Nanobody mutations at the surface of a Bacillales HTH domain-containing protein

The surface covered by the nanobody ran from a helix with charged side chains, through a proline-bearing loop, across short strands and onto a partly nonpolar helical patch. It belonged to an HTH domain-containing protein from Bacillales, of which the sequence shown may be a single domain.

Target sequence: MSKIIFTEFQQKQLEANPNVLKVSDRSITYSPAFKVAAVKENLNGKGPYQIFTEHGFDVSIIGEKKPKQCVKRWRDTFQKYGE

Starting nanobody (VHH) sequence: EVQLVESGGGVVQPGGSLRLSCAASGFTYDDYKDYWYRQAAGIERELIASISESGNTYYVDSVKGRFTISRDNSENTMYLQMNSLRAEDTGLYYCARIVITESTEDSLYPDAGLYWGQGTLVTVSS

Co-folded model of the target and the binder:
């Protein structure tokens, strides 16, 4: 989903999520605690889609591919630097 | 220098009300998000409410409709109004703030940018 632009209503919904620090019309800043939890859950066998939905994200809003992309990026970083 | 201080805890009967305050000091130039957590004896600290810098709020189901989080930016103080209190609301209540910087956005340390108060005790007992 290369060009998702969030409406003002969608931005307010996302910003209310405790795992979200900040939202612009095109981007989400996730809390460090959520990113670490997502990586640990994924390494323990849980899929990215399930991780995001269980943490209160509506995948239709953030983009169907976003959970996999985020978890892969965070996991790659965690495995290089996160010990 | 940076400090969060909770106040307003006490002993109250079921059905009663308390208002907690969280005074922030020493924070400058920061984007942030604020939270209330509570911890009952023998249980992990649990999130109960949050408020974004722009005022968007979240509540866990167990407190929704009874608790209201708010903030007075002119006084650098966050509040938790707790109504219809129940015995299960007993615990130590903490405020927390995540400061949002470039290093917070890039961090995979779960406590990055995270500050805690010392807690204020709420006891709901008949």

All complexes were modeled, and the binding outcomes were predicted from them rather than measured. Residues are numbered sequentially along each chain, without an antibody numbering scheme.

In the starting complex, CDR1 of the binder met the target's loop and its flanks. Binder Lys33 hydrogen-bonded to the backbone of target Glu15, Asn17 and Val20, and binder Asp31 formed a salt bridge with target Lys22. The binder's Tyr35, Leu47 and Tyr58 gathered around target Pro18. CDR2 also lay against target Lys12, Glu15 and Ala16, while CDR3 stretched from target Leu21 to the helical patch around Lys35. Each mutant was made from the parent sequence, meaning the best design up to that point.

1. Mutating binder Tyr35 to Asp, in CDR1, was expected to reduce affinity greatly. The tyrosine had rested against target Pro18 and hydrogen-bonded to its backbone, whereas the mutant could not be placed reliably on the target. Aspartate is much shorter and normally cannot donate a hydrogen bond, so it probably filled neither role.

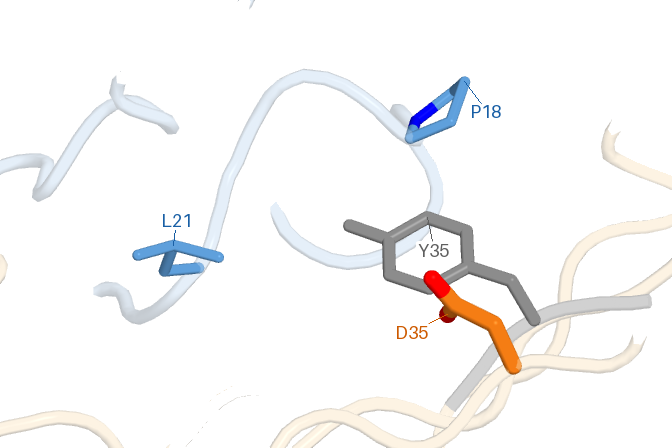
Binder Tyr35 to Asp beside target Pro18 and Leu21, with the old side chain in gray, the new one in orange and target residues in blue. Here and below, any dashes link polar atoms that lie close in one sampled model; the discussion ignores those that don't recur across predictions.

2. With binder Leu108 to Phe, in CDR3, predicted affinity increased. Leucine had contacted target Lys35, Val36, Thr77 and Phe78. Phenylalanine kept the first three and, in this model, met Trp74 in place of Phe78. Nearby, binder Ser107 gained contact with target Pro32, and binder Pro110 with target Val36. The larger ring likely filled this mostly nonpolar patch more completely. The mutant became the parent sequence.

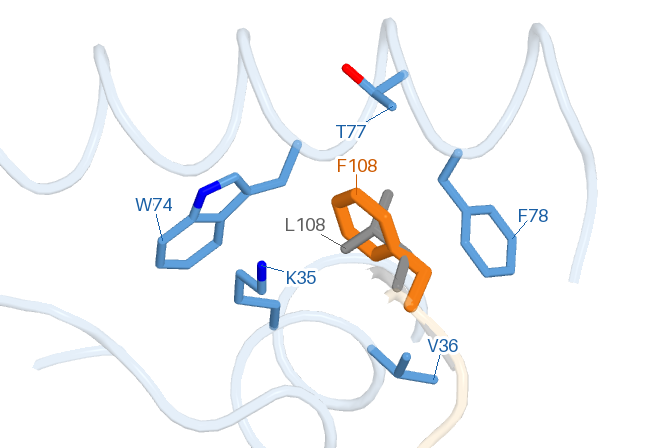
Binder Leu108 to Phe, with target Lys35, Val36, Trp74, Thr77 and Phe78.

3. Binder Ser52 to Asp, in CDR2, was predicted to be severely damaging. The small, neutral serine had sat against target Glu15, and with aspartate no dependable binding arrangement emerged. A plausible cause was repulsion between the new carboxylate and that of the glutamate.

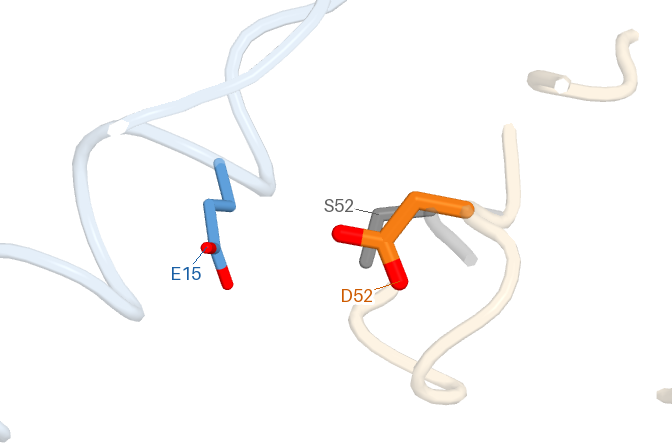
Binder Ser52 to Asp, with target Glu15.

4. Predicted affinity was lower after mutation of binder Pro110 to Phe, in CDR3. Proline had touched target Ala33 and Val36, but phenylalanine reached only Ala33, and binder Ser107 lost its contact with target Pro32. Because proline restricts the backbone, it may have held CDR3 in a shape suited to this helix, a role that extra nonpolar bulk could not replace.

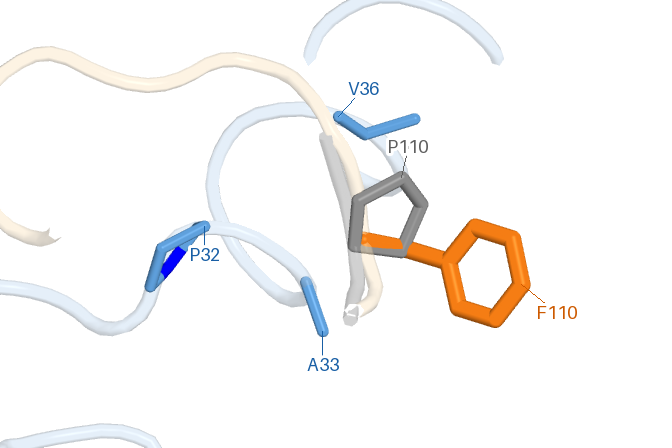
Binder Pro110 to Phe, with target Pro32, Ala33 and Val36.

5. Binder Asn56 to His in CDR2, combined with Ala112 to Tyr in CDR3, left predicted affinity about the same. Histidine preserved the hydrogen bond to target Glu15 and the contacts with Lys12 and Ala16, though it no longer packed against Glu15. Tyrosine lay against target Pro32, as alanine had. Neither mutation was tested alone, so opposing effects could have canceled. The pair was not carried forward.

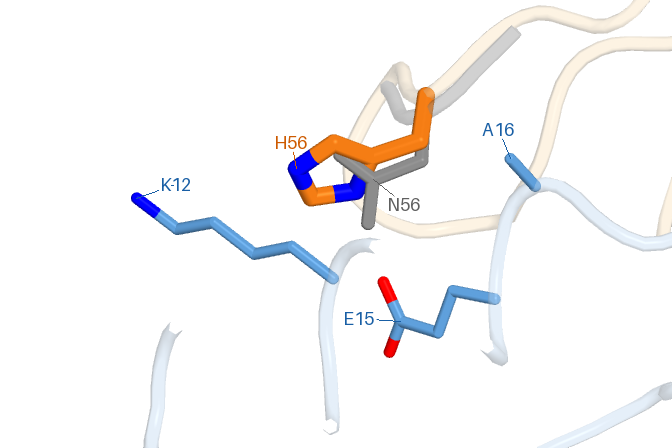
Binder Asn56 to His, with target Lys12, Glu15 and Ala16.

6. Changing binder Tyr58 to Asp, in CDR2, was predicted to impair binding. Aspartate still touched target Pro18, while elsewhere binder Pro110 lost contact with target Val36. Aromatic faces tend to pack well against proline rings, and a small charged group was probably a poor substitute even though the contact persisted.

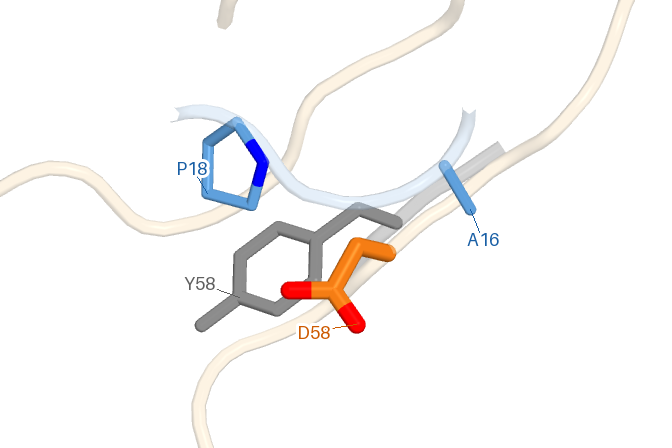
Binder Tyr58 to Asp, with target Ala16 and Pro18.

7. Predicted affinity decreased sharply with binder Tyr58 to Leu. The ring that had covered target Pro18 was gone, and the modeled complex was too uncertain for new contacts to be read. Nonpolar character alone was apparently insufficient, which suggested that the flat shape of the ring mattered. The contacts did not explain why leucine fared worse than aspartate.

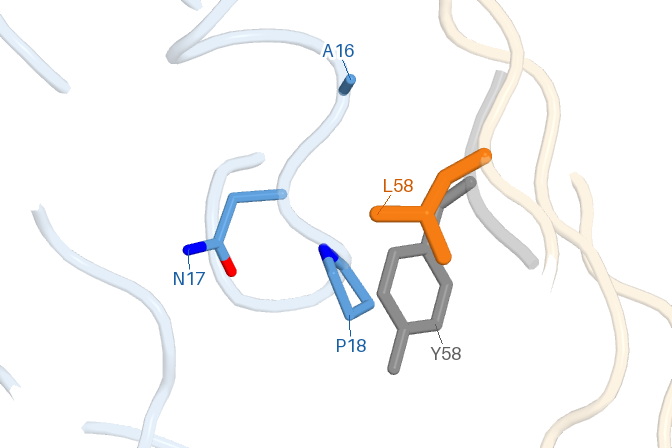
Binder Tyr58 to Leu, with target Ala16, Asn17 and Pro18.

8. For binder Tyr35 to Val, predicted affinity was far lower. Modeling gave no trustworthy placement of this mutant. Valine is nonpolar but short and has no hydroxyl, so it presumably could neither cover target Pro18 nor bond to its backbone. The earlier result with aspartate at this position was therefore unlikely to reflect charge alone.

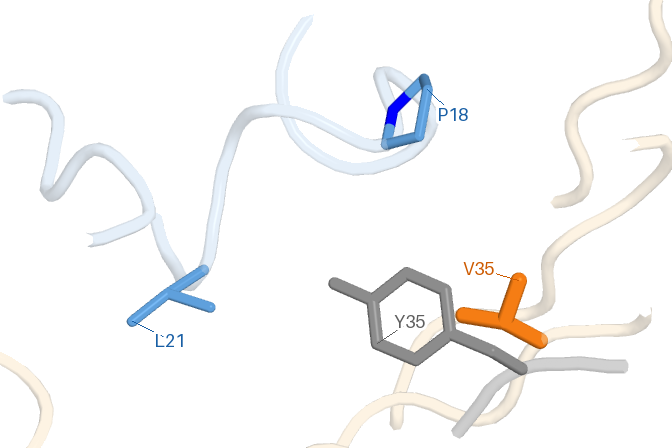
Binder Tyr35 to Val, with target Pro18 and Leu21.

9. The mutation of binder Tyr35 to Glu was predicted to impair binding severely. Again the nanobody had no well-defined position on the target. Glutamate reaches farther than aspartate but still offers target Pro18 neither a ring nor a hydrogen-bond donor. Together, the three substitutions pointed to a need for the combination of packing and hydrogen bonding that tyrosine supplied.

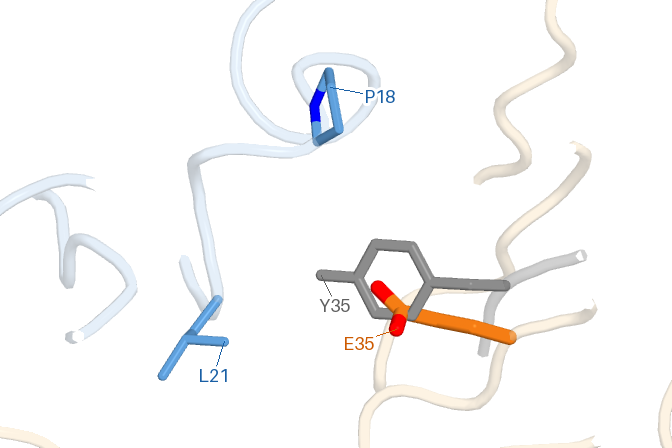
Binder Tyr35 to Glu, with target Pro18 and Leu21.

10. Binder Ser107 to Gly, in CDR3, was expected to reduce affinity. Its backbone hydrogen bond to target Lys35 survived, but the contact with target Pro32 disappeared with the side chain. A new contact between binder Pro110 and target Glu83 evidently did not compensate. The cost may have come from the lost packing, from glycine's greater flexibility, or from both.

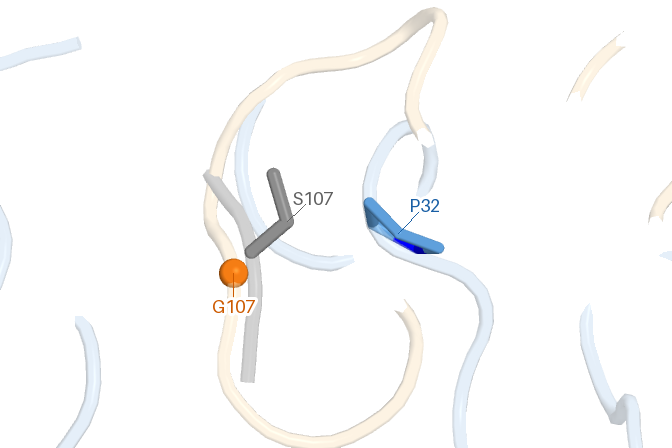
Binder Ser107 to Gly, with target Pro32.

11. Mutating binder Ser54 to Tyr, in CDR2, lowered predicted affinity. Serine had hydrogen-bonded to target Glu15, whereas tyrosine only grazed it, and binder Ser52 also lost its contact with that glutamate. Both side chains carry a hydroxyl, but tyrosine holds it at the far end of a rigid ring, probably out of position for the bond.

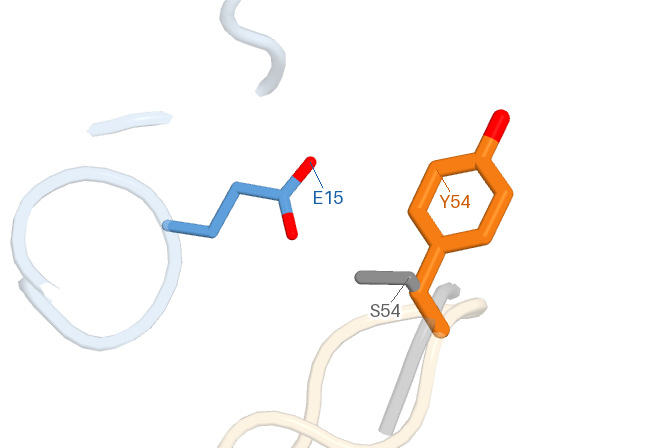
Binder Ser54 to Tyr, with target Glu15.

12. Binder Glu105 to Val, in CDR3, was predicted to be advantageous. Both residues lay against target Thr29 and used their backbone to hydrogen-bond with target Lys35, and binder Pro110 actually lost contact with target Val36. The contacts thus did not explain the gain. Valine may have suited the threonine's methyl group or steadied the local backbone. This mutant, which also carried Phe108, became the parent sequence.

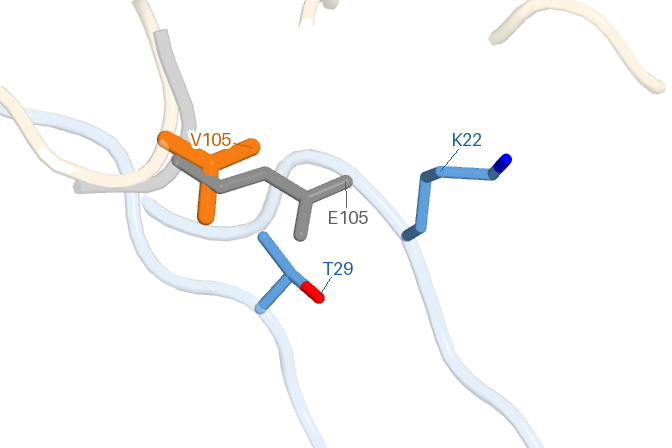
Binder Glu105 to Val, with target Lys22 and Thr29.

13. On reverting binder Phe108 to Leu, predicted affinity decreased. In the current parent sequence, phenylalanine touched target Lys35, Val36, Trp74, Thr77 and Phe78, while leucine retained only Thr77 and Phe78. The ring had now been favored in two backgrounds, supporting the inference that it spanned the helical patch better than a smaller aliphatic group. Phe108 was kept.

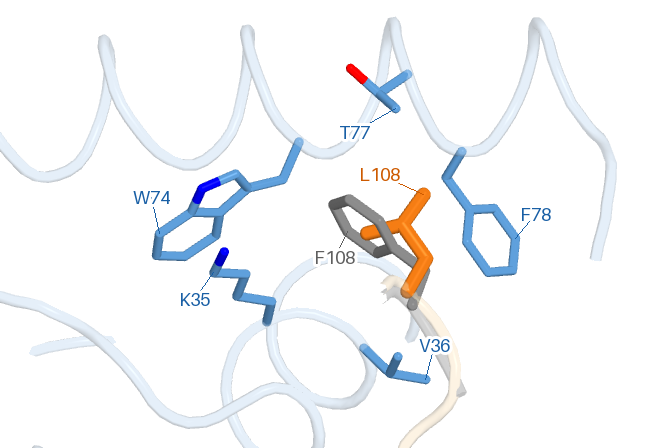
Binder Phe108 to Leu, with target Lys35, Val36, Trp74, Thr77 and Phe78.

14. Two CDR2 mutations made together, binder Ser54 to Arg and Tyr58 to Trp, were expected to enhance affinity. Arginine lay along target Glu15 and formed a salt bridge in place of serine's hydrogen bond. Tryptophan maintained the contact with target Pro18 using a broader aromatic face. Charge pairing and ring packing were both plausible contributors, but neither mutation was tested alone. Both entered the parent sequence.

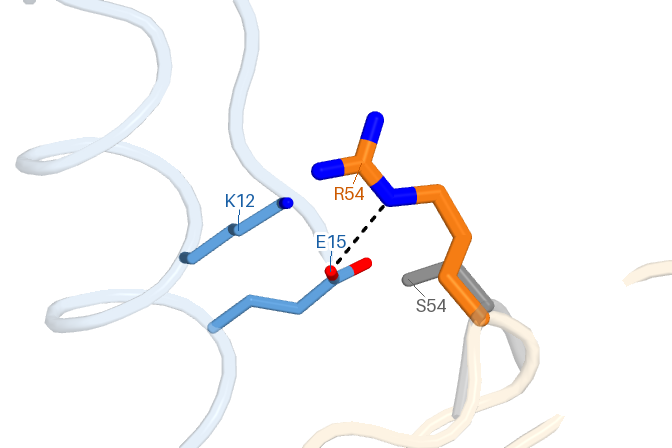
Binder Ser54 to Arg, with target Lys12 and Glu15.

15. Shortening binder Ile98 to Val, in CDR3, was predicted to impair binding. Both side chains touched target Leu21, so no lost partner accounted for the result. Valine has one carbon fewer and may simply have fitted less snugly against the leucine.

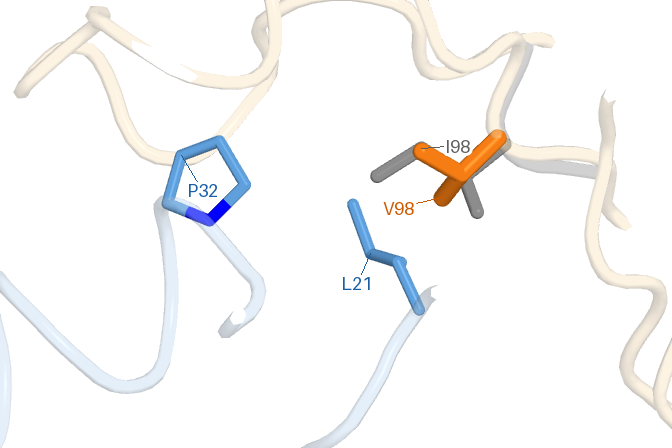
Binder Ile98 to Val, with target Leu21 and Pro32.

16. With binder Ser50 to Ile, in CDR2, predicted affinity was much lower. Serine had only brushed target Ala16 and Pro18. Isoleucine packed against Pro18, but binder Tyr35 lost both its packing and its hydrogen bond there, and binder Asn56 lost contact with target Ala16. The gains, a salt bridge from binder Arg54 to target Glu8 and a contact between binder Trp58 and target Ala16, did not make up for this. The added bulk probably crowded Tyr35 away from the proline.

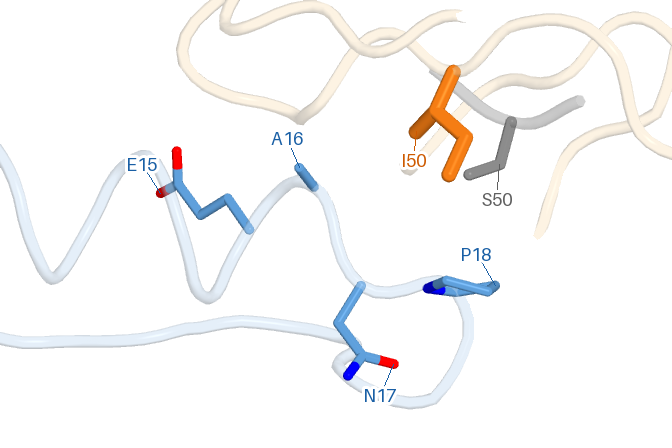
Binder Ser50 to Ile, with target Glu15, Ala16, Asn17 and Pro18.

The best design overall was mutant 14, which differed from the start by Ser54 to Arg, Tyr58 to Trp, Glu105 to Val and Leu108 to Phe. Its predicted affinity was far higher than that of the starting nanobody, and its interface was modeled with moderate confidence.

Final sequence: EVQLVESGGGVVQPGGSLRLSCAASGFTYDDYKDYWYRQAAGIERELIASISERGNTWYVDSVKGRFTISRDNSENTMYLQMNSLRAEDTGLYYCARIVITESTVDSFYPDAGLYWGQGTLVTVSS

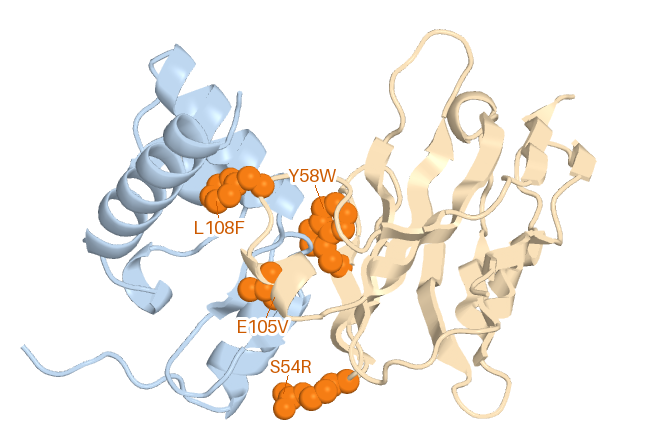
The whole final complex, with the target in pale blue, the binder in pale orange and side chains that differ from the start as orange spheres.

Around target Pro18, the predictions favored aromatic binder residues: tyrosine at position 35, which also bonded to the loop backbone, and tyrosine or tryptophan at 58, with a small serine at 50 apparently leaving them room. Around target Glu15, they favored neutral polar or positive binder residues: serine at 52, a hydrogen-bonding side chain at 56, and arginine at 54 when paired with Trp58. Binder Asp31 and Lys33 kept their polar contacts in the final design but were never varied.

In the binder's CDR3, the predictions favored isoleucine at 98 against target Leu21, valine at 105 against target Thr29, and phenylalanine at 108 across the helical patch, flanked by Ser107 and Pro110. The binder changes most to be avoided, by prediction, were loss of Tyr35, aspartate at 52, leucine at 58 and the bulkier isoleucine at 50. Aspartate at 58, tyrosine at 54, phenylalanine at 110 and smaller side chains at 98, 107 or 108 were also expected to reduce affinity.